Q: The target is N-acetylglutamate synthase, with this sequence: MASSEIHERLNNRRFTVANNTHGLSGNGTVFHYLVDGGAITGTYRGGRIRMGSQVGRVTGRNTIELLYHCITTEDEILAGWSRGEIGQDQHGLTTLHFVWGWLSGATGGGESSYVELAD

The starting minibinder has this sequence: MKKYKFKLIDGEHMGIWQANIFDENGEKLEMAGDSDAKTAEEFKEKVVEYLKEEYKTDDVEILN

Backbone model:
């Protein structure tokens, strides 16, 4: 049962980047996750992301790790890794906070945050 | 108008630029991101505009 909370909060749910939707225009990138046992798959696209995929696994009670790759509207291929922690905001929506880095292209990395789309 | 500060993450996570936004005392308020920006410079412009509209400020410092 260690992964049941992650399944509930992540499986078949959609996410966007945190806190900017009403201040910025354009098509936001929408992330969609599926969880099957301890395995995770995801897709994302929108904005400058023509198409993207993720594969990963549950690593703890509220933690996951992923590999991601995508192609941008400028025909760039980006690939990297993410380690994430799943939480909940004050309204009951799932939050994701990642530390991440590149596997291809430029060096770099950092933190990032995402929140579940309501409805 | 209050002063605000922001600092970009080092790169773009999954192709998305993001920044931490801070108040004048250095306390983190939120992260902001943009799905359309192609470059860090374009993203910085978008964050400045966001702060102008949502926080009603033109007094913004970009942290390195």
């Amino acid at each position: 049962m260690a992964s049941s909370e992650i399944h509930e909060r992540l499986n078949n749910r959609r996410f966007t980047v945190a806190n900017n939707t009403h201040g910025l225009s354009g098509n936001g990138t929408v992330f969609h996750y599926l969880v099957d046992g301890g395995a995770i798959t995801g897709t994302y696209r929108g904005g400058r992301i023509r198409m993207g995929s993720q594969v990963g696994r549950v690593t703890g009670r509220n933690t996951i790790e992923l590999l991601y790759h995508c192609i941008t509207t400028e025909d760039e291929i980006l690939a990297g890794w993410s380690r994430g922690e799943i939480g909940q905001d004050q309204h009951g929506l799932t939050t994701l906070h990642f530390v991440w880095g590149w596997l291809s292209g430029a060096t770099g990395g950092g933190e990032s945050s995402y929140v579940e789309l309501a409805d | 108008m209050k002063k605000y500060k922001f600092k970009l993450i080092d790169g773009e996570h999954m192709g998305i630029w993001q920044a931490n936004i801070f108040d004048e005392n250095g306390e983190k308020l939120e992260m902001a991101g943009d799905s359309d920006a192609k470059t860090a410079e374009e993203f910085k412009e978008k964050v400045v505009e966001y702060l102008k509209e949502e926080y009603k400020t033109d007094d913004v410092e970009i942290l390195n």

A: All structures and binding changes here come from a computer model's assessment of predicted interfaces, not from measurement.

Q: The first step is M14I, in a binder loop. How does it fare?

A: It ranks worse, so the starting design remains the template, the best design so far. Binder Met14 lies against the target's Phe31, Tyr44, Gln54, Tyr68 and Tyr114, a largely aromatic pocket. With isoleucine, the binder cannot be placed reliably. A flexible, unbranched chain may fit among these rings more easily than one that branches beside the backbone.

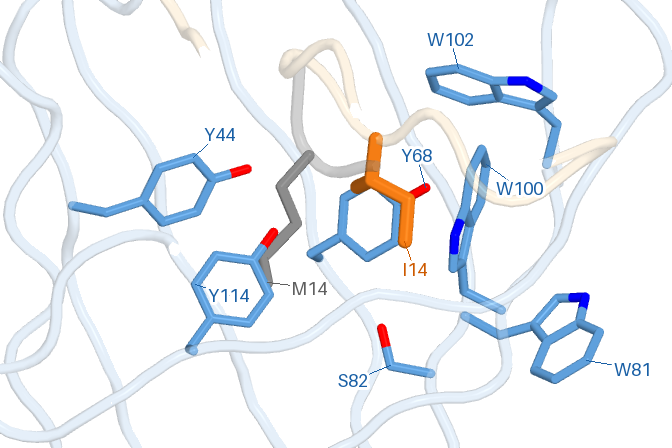
M14I is overlaid on the earlier pose, with the old side chain gray, the new one orange and target residues, including Tyr44, Tyr68 and Tyr114, blue. Here and below, any dashes link polar atoms that lie close in one sampled model; the text goes by what most predictions agree on, which may be fewer bonds.

Q: What about S35Y, in another loop?

A: The predicted effect is negative, and serine stays. Binder Ser35 sits against target Gly28 and Thr29, hydrogen bonds to Thr29 and makes a backbone hydrogen bond with target Arg48. The tyrosine variant has no dependable pose, perhaps because its ring is too bulky for such a close approach.

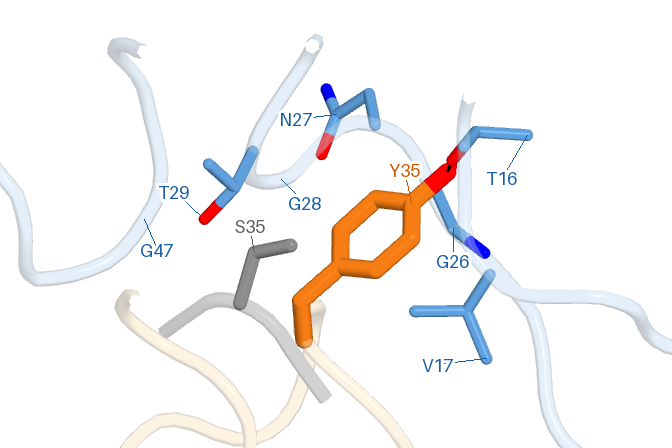
S35Y is shown near target Asn27, Gly28 and Thr29.

Q: What does M31Y do on the binder's third strand?

A: It ranks about the same and is not kept. Binder Met31 only grazes the target around Asn19 and Glu111 to Ser113. Tyrosine rests against target His97 and Ser113 and hydrogen bonds to Glu111, but the closer contact brings no clear advantage.

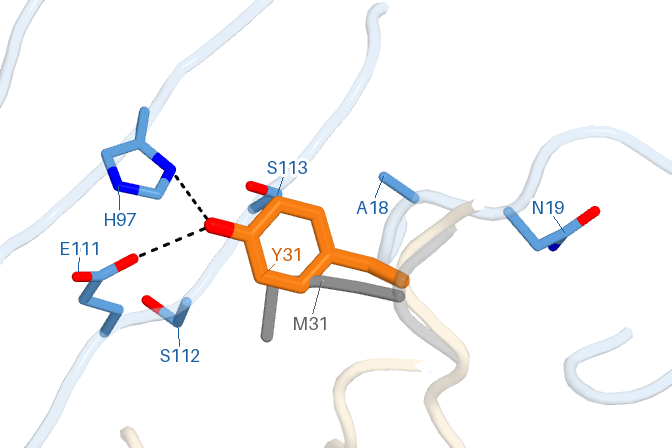
M31Y appears with target His97, Glu111 and Ser113.

Q: How does M14N compare with the template?

A: It is a poorer predicted binder and is dropped. Methionine's fit in the aromatic pocket gives way to an uncertain pose. Asparagine is shorter and polar, so it probably cannot supply the same nonpolar surface.

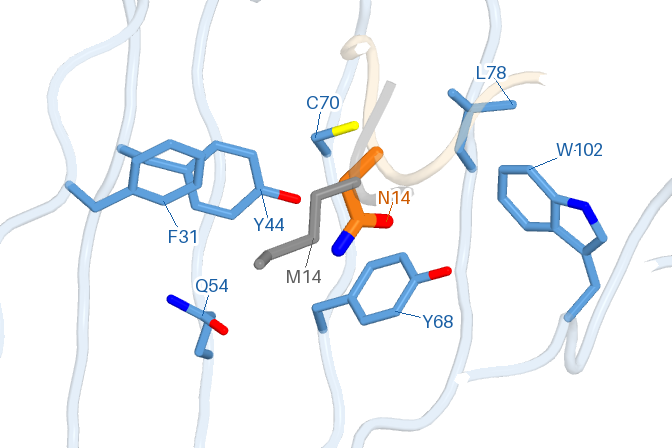
M14N is laid onto the earlier pose beside target Phe31, Tyr44 and Tyr68.

Q: And M14Y?

A: This swap underperforms in silico, leaving the template unchanged. Tyrosine might seem a natural partner for the target rings around binder Met14, but no reliable arrangement emerges. Its broad, rigid ring may not fit between them.

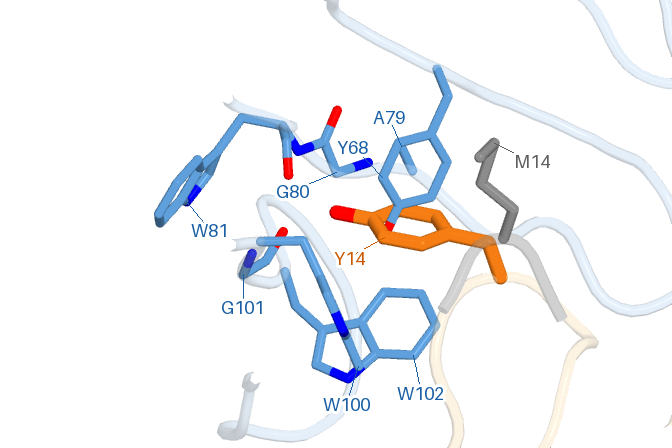
M14Y is superimposed on the earlier pose near target Tyr68, Trp100 and Trp102.

Q: What happens with E30A, on the third strand?

A: The predicted effect is neutral, and glutamate stays. Binder Glu30 has no consistent target contact, and alanine merely brushes target Asn20 and Thr21. Elsewhere, binder Met31 gains a backbone hydrogen bond with target Asn20, and binder Tyr50 engages target Thr21, without a net benefit.

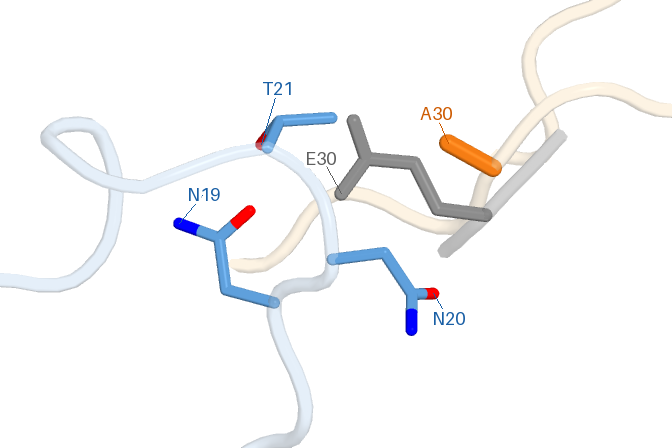
E30A is shown with target Asn19, Asn20 and Thr21.

Q: Where does M31F land?

A: It ranks level with the template and is not adopted. Where methionine makes only glancing contact, phenylalanine lies along target Ala18, Asn19 and Asn20, and its backbone hydrogen bonds to Asn20. Binder Glu30, Gly33 and Tyr50 also gain contacts nearby. As with tyrosine here, added contacts do not translate into a better ranking.

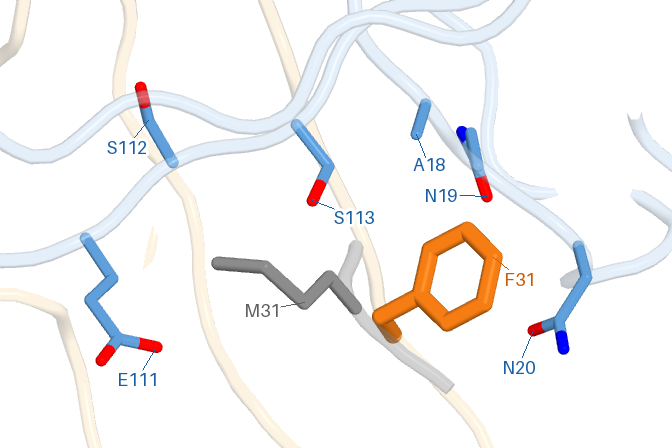
M31F appears beside target Ala18, Asn19 and Asn20.

Q: What is the result of M14Q?

A: It ranks worse, so methionine stays. Glutamine has roughly the reach of binder Met14, yet the variant has no trustworthy pose. This suggests that length is not enough, and that the target's aromatic pocket prefers a nonpolar thioether to an amide that must shed water.

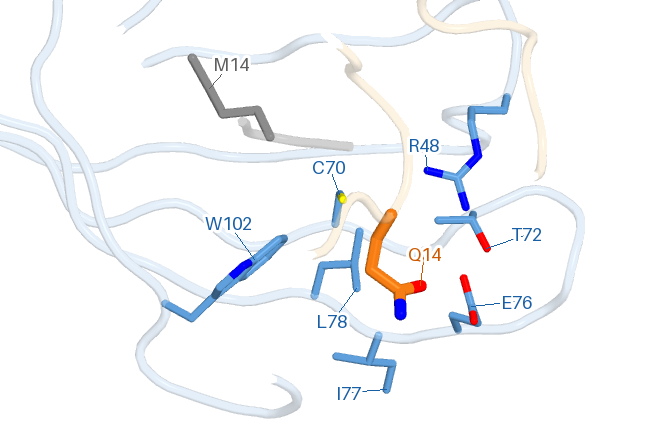
M14Q is overlaid on the earlier pose near target Cys70, Leu78 and Trp102.

Q: How about I9N, in the same binder loop?

A: It ranks far better and becomes the template. Binder Ile9 leans on target Trp100. Asparagine keeps that contact, adds target Gly110 and hydrogen bonds to the backbone of target Glu111. Binder Lys28 also gains a salt bridge with Glu111, while binder Met31 meets that same residue and binder Asp10 meets target Gly108. A small neutral amide seems well suited to the exposed backbone of this target strand.

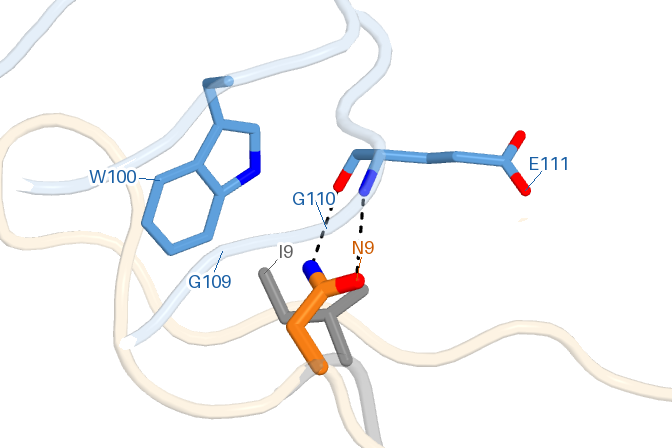
I9N is shown with target Trp100, Gly110 and Glu111.

Q: Next door in the loop, what does D10I do?

A: The predicted effect is negative, and aspartate is retained. Binder Asp10 touches target Gly108 and pairs its backbone with target Gly109, whereas isoleucine makes no lasting contact. Binder Asn9 loses its contacts too, so the swap may disturb this whole stretch of loop.

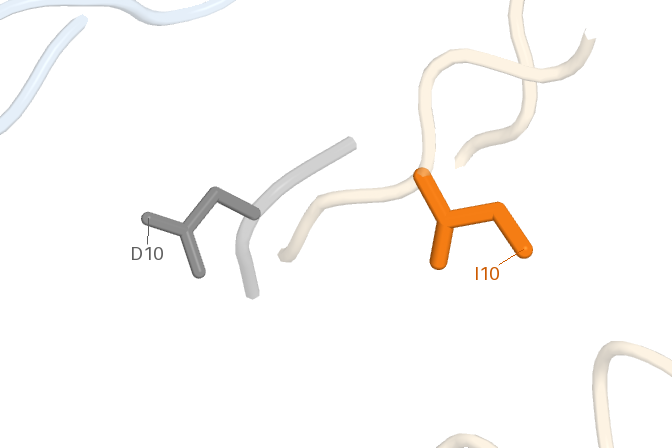
D10I is shown with the old binder laid onto the new pose and no target residue near enough to draw.

Q: And M14P?

A: It is a far poorer predicted binder and is discarded. Proline still touches target Phe31, Tyr44 and Tyr68, but misses Gln54 and Tyr114. Binder His13 loses its hydrogen bond to target Ser82, and binder Gly15 and Ser35 lose theirs to target Arg48. Proline probably both underfills the pocket and constrains the loop.

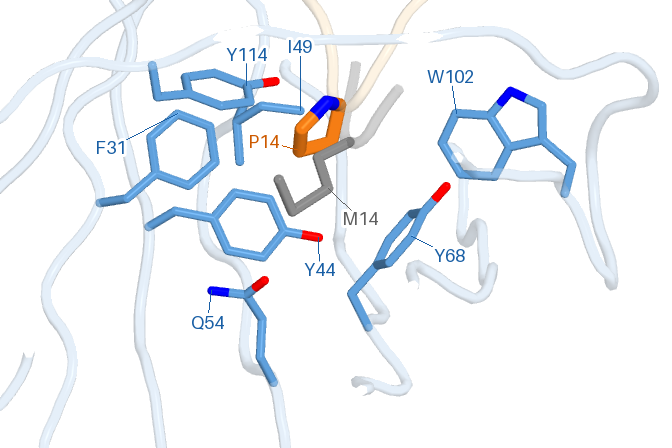
M14P appears among target Phe31, Tyr44, Gln54 and Tyr68.

Q: What comes of M14G?

A: It underperforms badly in silico, and the template stands. Glycine has no side chain to offer the target's rings, and the binder's placement becomes uncertain. An empty pocket and a floppier loop are both plausible causes.

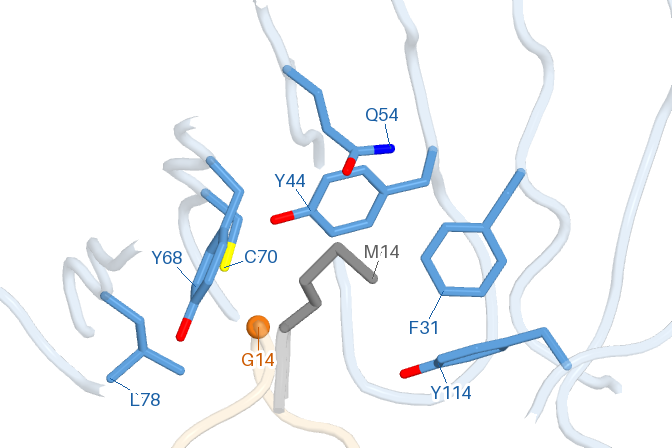
M14G is laid onto the earlier pose amid target Phe31, Tyr44, Tyr68 and Tyr114.

Q: How does the loop swap E12M turn out?

A: It outperforms the template in silico and is carried forward with I9N. Binder Glu12 forms a salt bridge with target Arg48 and touches target Leu78 and Trp102, but sits near the negative charge of target Glu76. Methionine instead rests against Arg48 and keeps the backbone hydrogen bond to Trp102. Relief of charge repulsion may outweigh losing the salt bridge and some contacts of binder Gly15 and Ser35.

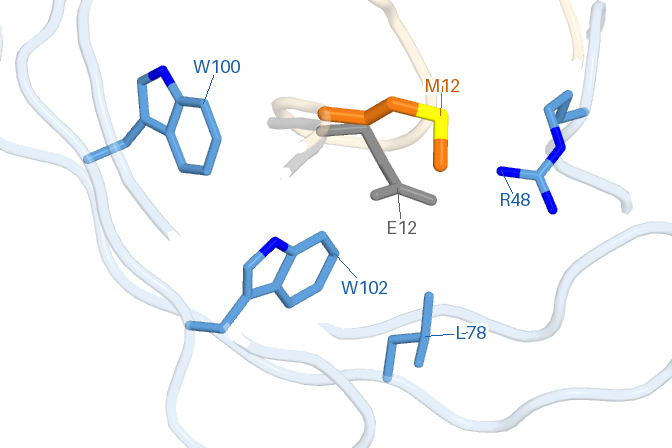
E12M is shown with target Arg48, Leu78 and Trp102.

Q: The next step pairs M31L on the third strand with K38R in a loop. What happens?

A: The pair ranks better, and both swaps join the template. Binder Leu31 does what methionine does in the preceding template, lying against target Glu111, Ser112 and Ser113 with a backbone hydrogen bond to target Asn19. Binder Arg38 presses against target Arg48 despite their like charges, where lysine only skims it. Binder Asp10 gains hydrogen bonds to target Trp102 and Gly109, while binder Gln18 and Ser35 lose some contacts. The contacts give no clear explanation, and neither swap can be credited alone.

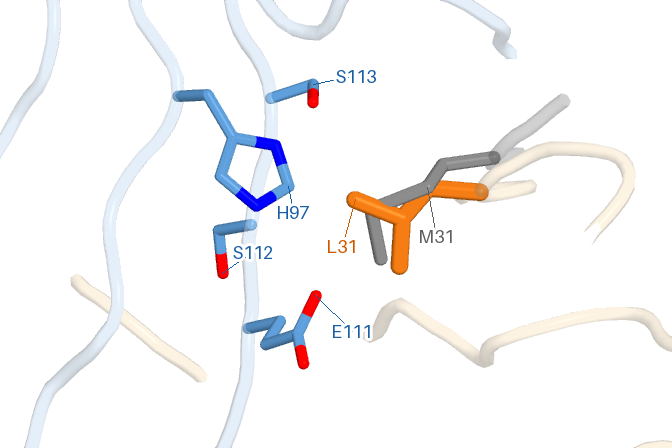
M31L appears beside target His97, Glu111, Ser112 and Ser113.

Q: What about Q18H on the second strand, together with Y50G in the helix?

A: The predicted effect is strongly negative, and neither is kept. Binder Gln18 touches target Val17 and Ser112 and hydrogen bonds to the backbone of Ser113, while histidine retains only Ser112. Binder Tyr50 hydrogen bonds to target Asn19 and rests on Thr21, while glycine scarcely reaches the target. The pose shifts and binder Asn9 loses its contacts, but the blame cannot be divided between the swaps.

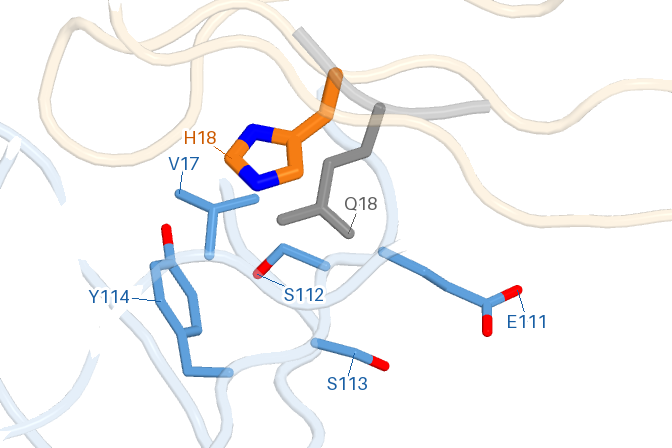
Q18H is shown with target Val17, Ser112 and Ser113.

Q: How does H13W fare, in the binder loop holding Met14?

A: It ranks far worse, so histidine stays. Binder His13 nestles among target Tyr68, Phe98, Trp100 and Tyr114, hydrogen bonding to Ser82, Ser112 and Tyr114. Tryptophan yields no credible pose. It is probably too large, and its single ring nitrogen is unlikely to reproduce histidine's polar network.

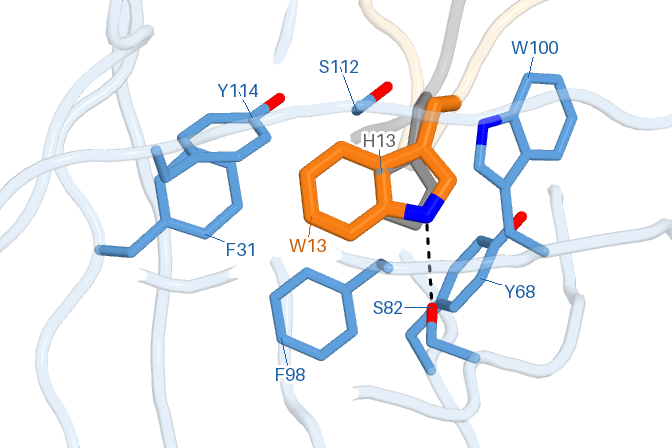
H13W appears among target Tyr68, Ser82, Trp100, Ser112 and Tyr114.

Q: What does N9E do?

A: It gives a far poorer predicted binder, and asparagine remains. Glutamate keeps the same contacts with target Trp100, Gly110 and the Glu111 backbone, so those do not explain the drop. A negative charge near target Glu111 and binder Asp10 may be the cost, and Asp10 does lose contacts with target Trp102 and Gly109.

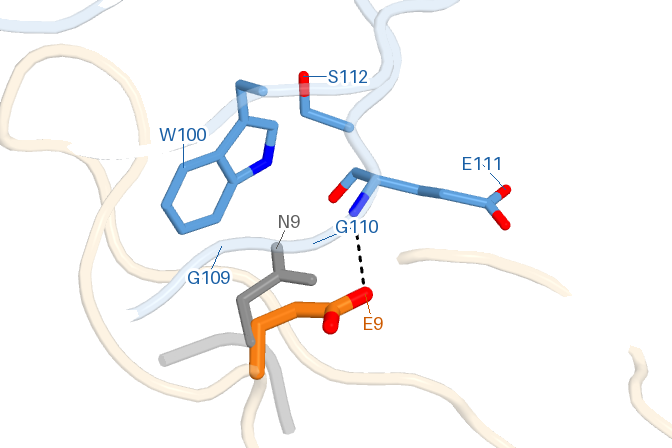
N9E is shown beside target Trp100, Gly110 and Glu111.

Q: And the loop swaps M14V and R38K together?

A: They rank far worse, and both are dropped. With no reliable pose, neither methionine's pocket contacts nor arginine's contact with target Arg48 has a counterpart to compare. Short, branched valine is the likelier cause, given the other swaps at binder position 14, but this step does not isolate it.

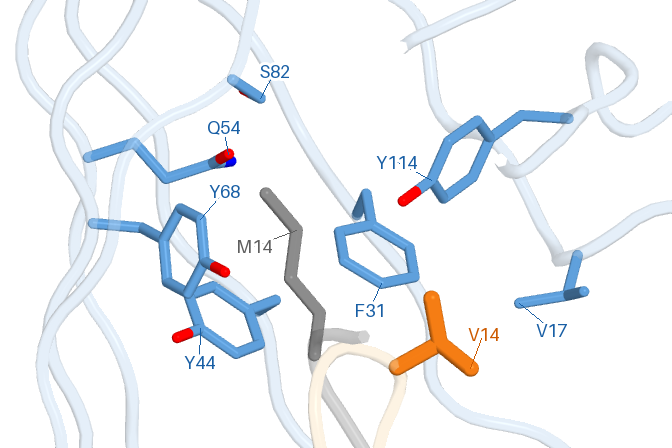
M14V appears with target Phe31, Tyr44, Gln54 and Tyr68.

Q: What is the outcome of Q18L, on the second strand?

A: It underperforms in silico and is not adopted. Leucine still touches target Ser112, but loses glutamine's contact with target Val17 and its hydrogen bond to the Ser113 backbone. Binder Met14 and Asp34 also lose hydrogen bonds, to target Thr29 and Thr21 respectively. Glutamine's reach and polar tip both appear useful here.

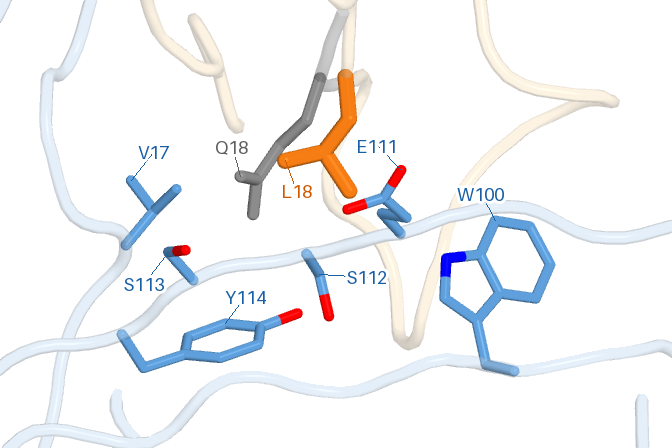
Q18L is shown near target Val17, Ser112 and Ser113.

Q: Which design is best overall?

A: The template carrying I9N, E12M, M31L and K38R ranks far better than the start, and its interface is predicted with confidence.

Its sequence is: MKKYKFKLNDGMHMGIWQANIFDENGEKLELAGDSDARTAEEFKEKVVEYLKEEYKTDDVEILN

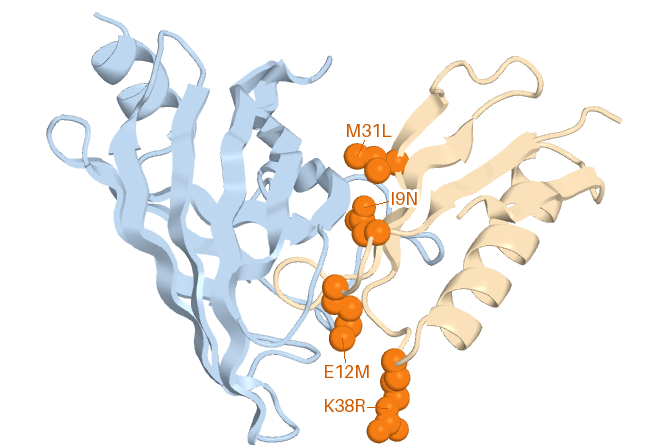
The final complex shows the target in pale blue and the binder in pale orange, with orange spheres for the side chains changed by I9N, E12M, M31L and K38R.

Q: What does this target want from a binder?

A: The predictions favor an interface anchored by binder His13 and Met14. Histidine offers a compact ring that hydrogen bonds to target hydroxyls in an aromatic setting, and methionine offers a flexible nonpolar chain to target Phe31, Tyr44 and Tyr68. Binder Ile16 adds nonpolar contact nearby, though no swap tests it.

Around that core, they favor neutral amides at binder positions 9 and 18, which reach the backbone of target Glu111 and Ser113, along with binder Asp10 beside target Gly109 and uncharged methionine at binder position 12. Binder Leu31 and Arg38 are supported only as a pair, and aromatic rings at position 31 bring no clear gain.

The swaps to avoid on the binder are shorter, branched, polar or aromatic replacements for Met14, bulky rings at positions 13 and 35, glutamate at position 9, and branched nonpolar side chains in place of Asp10 or Gln18.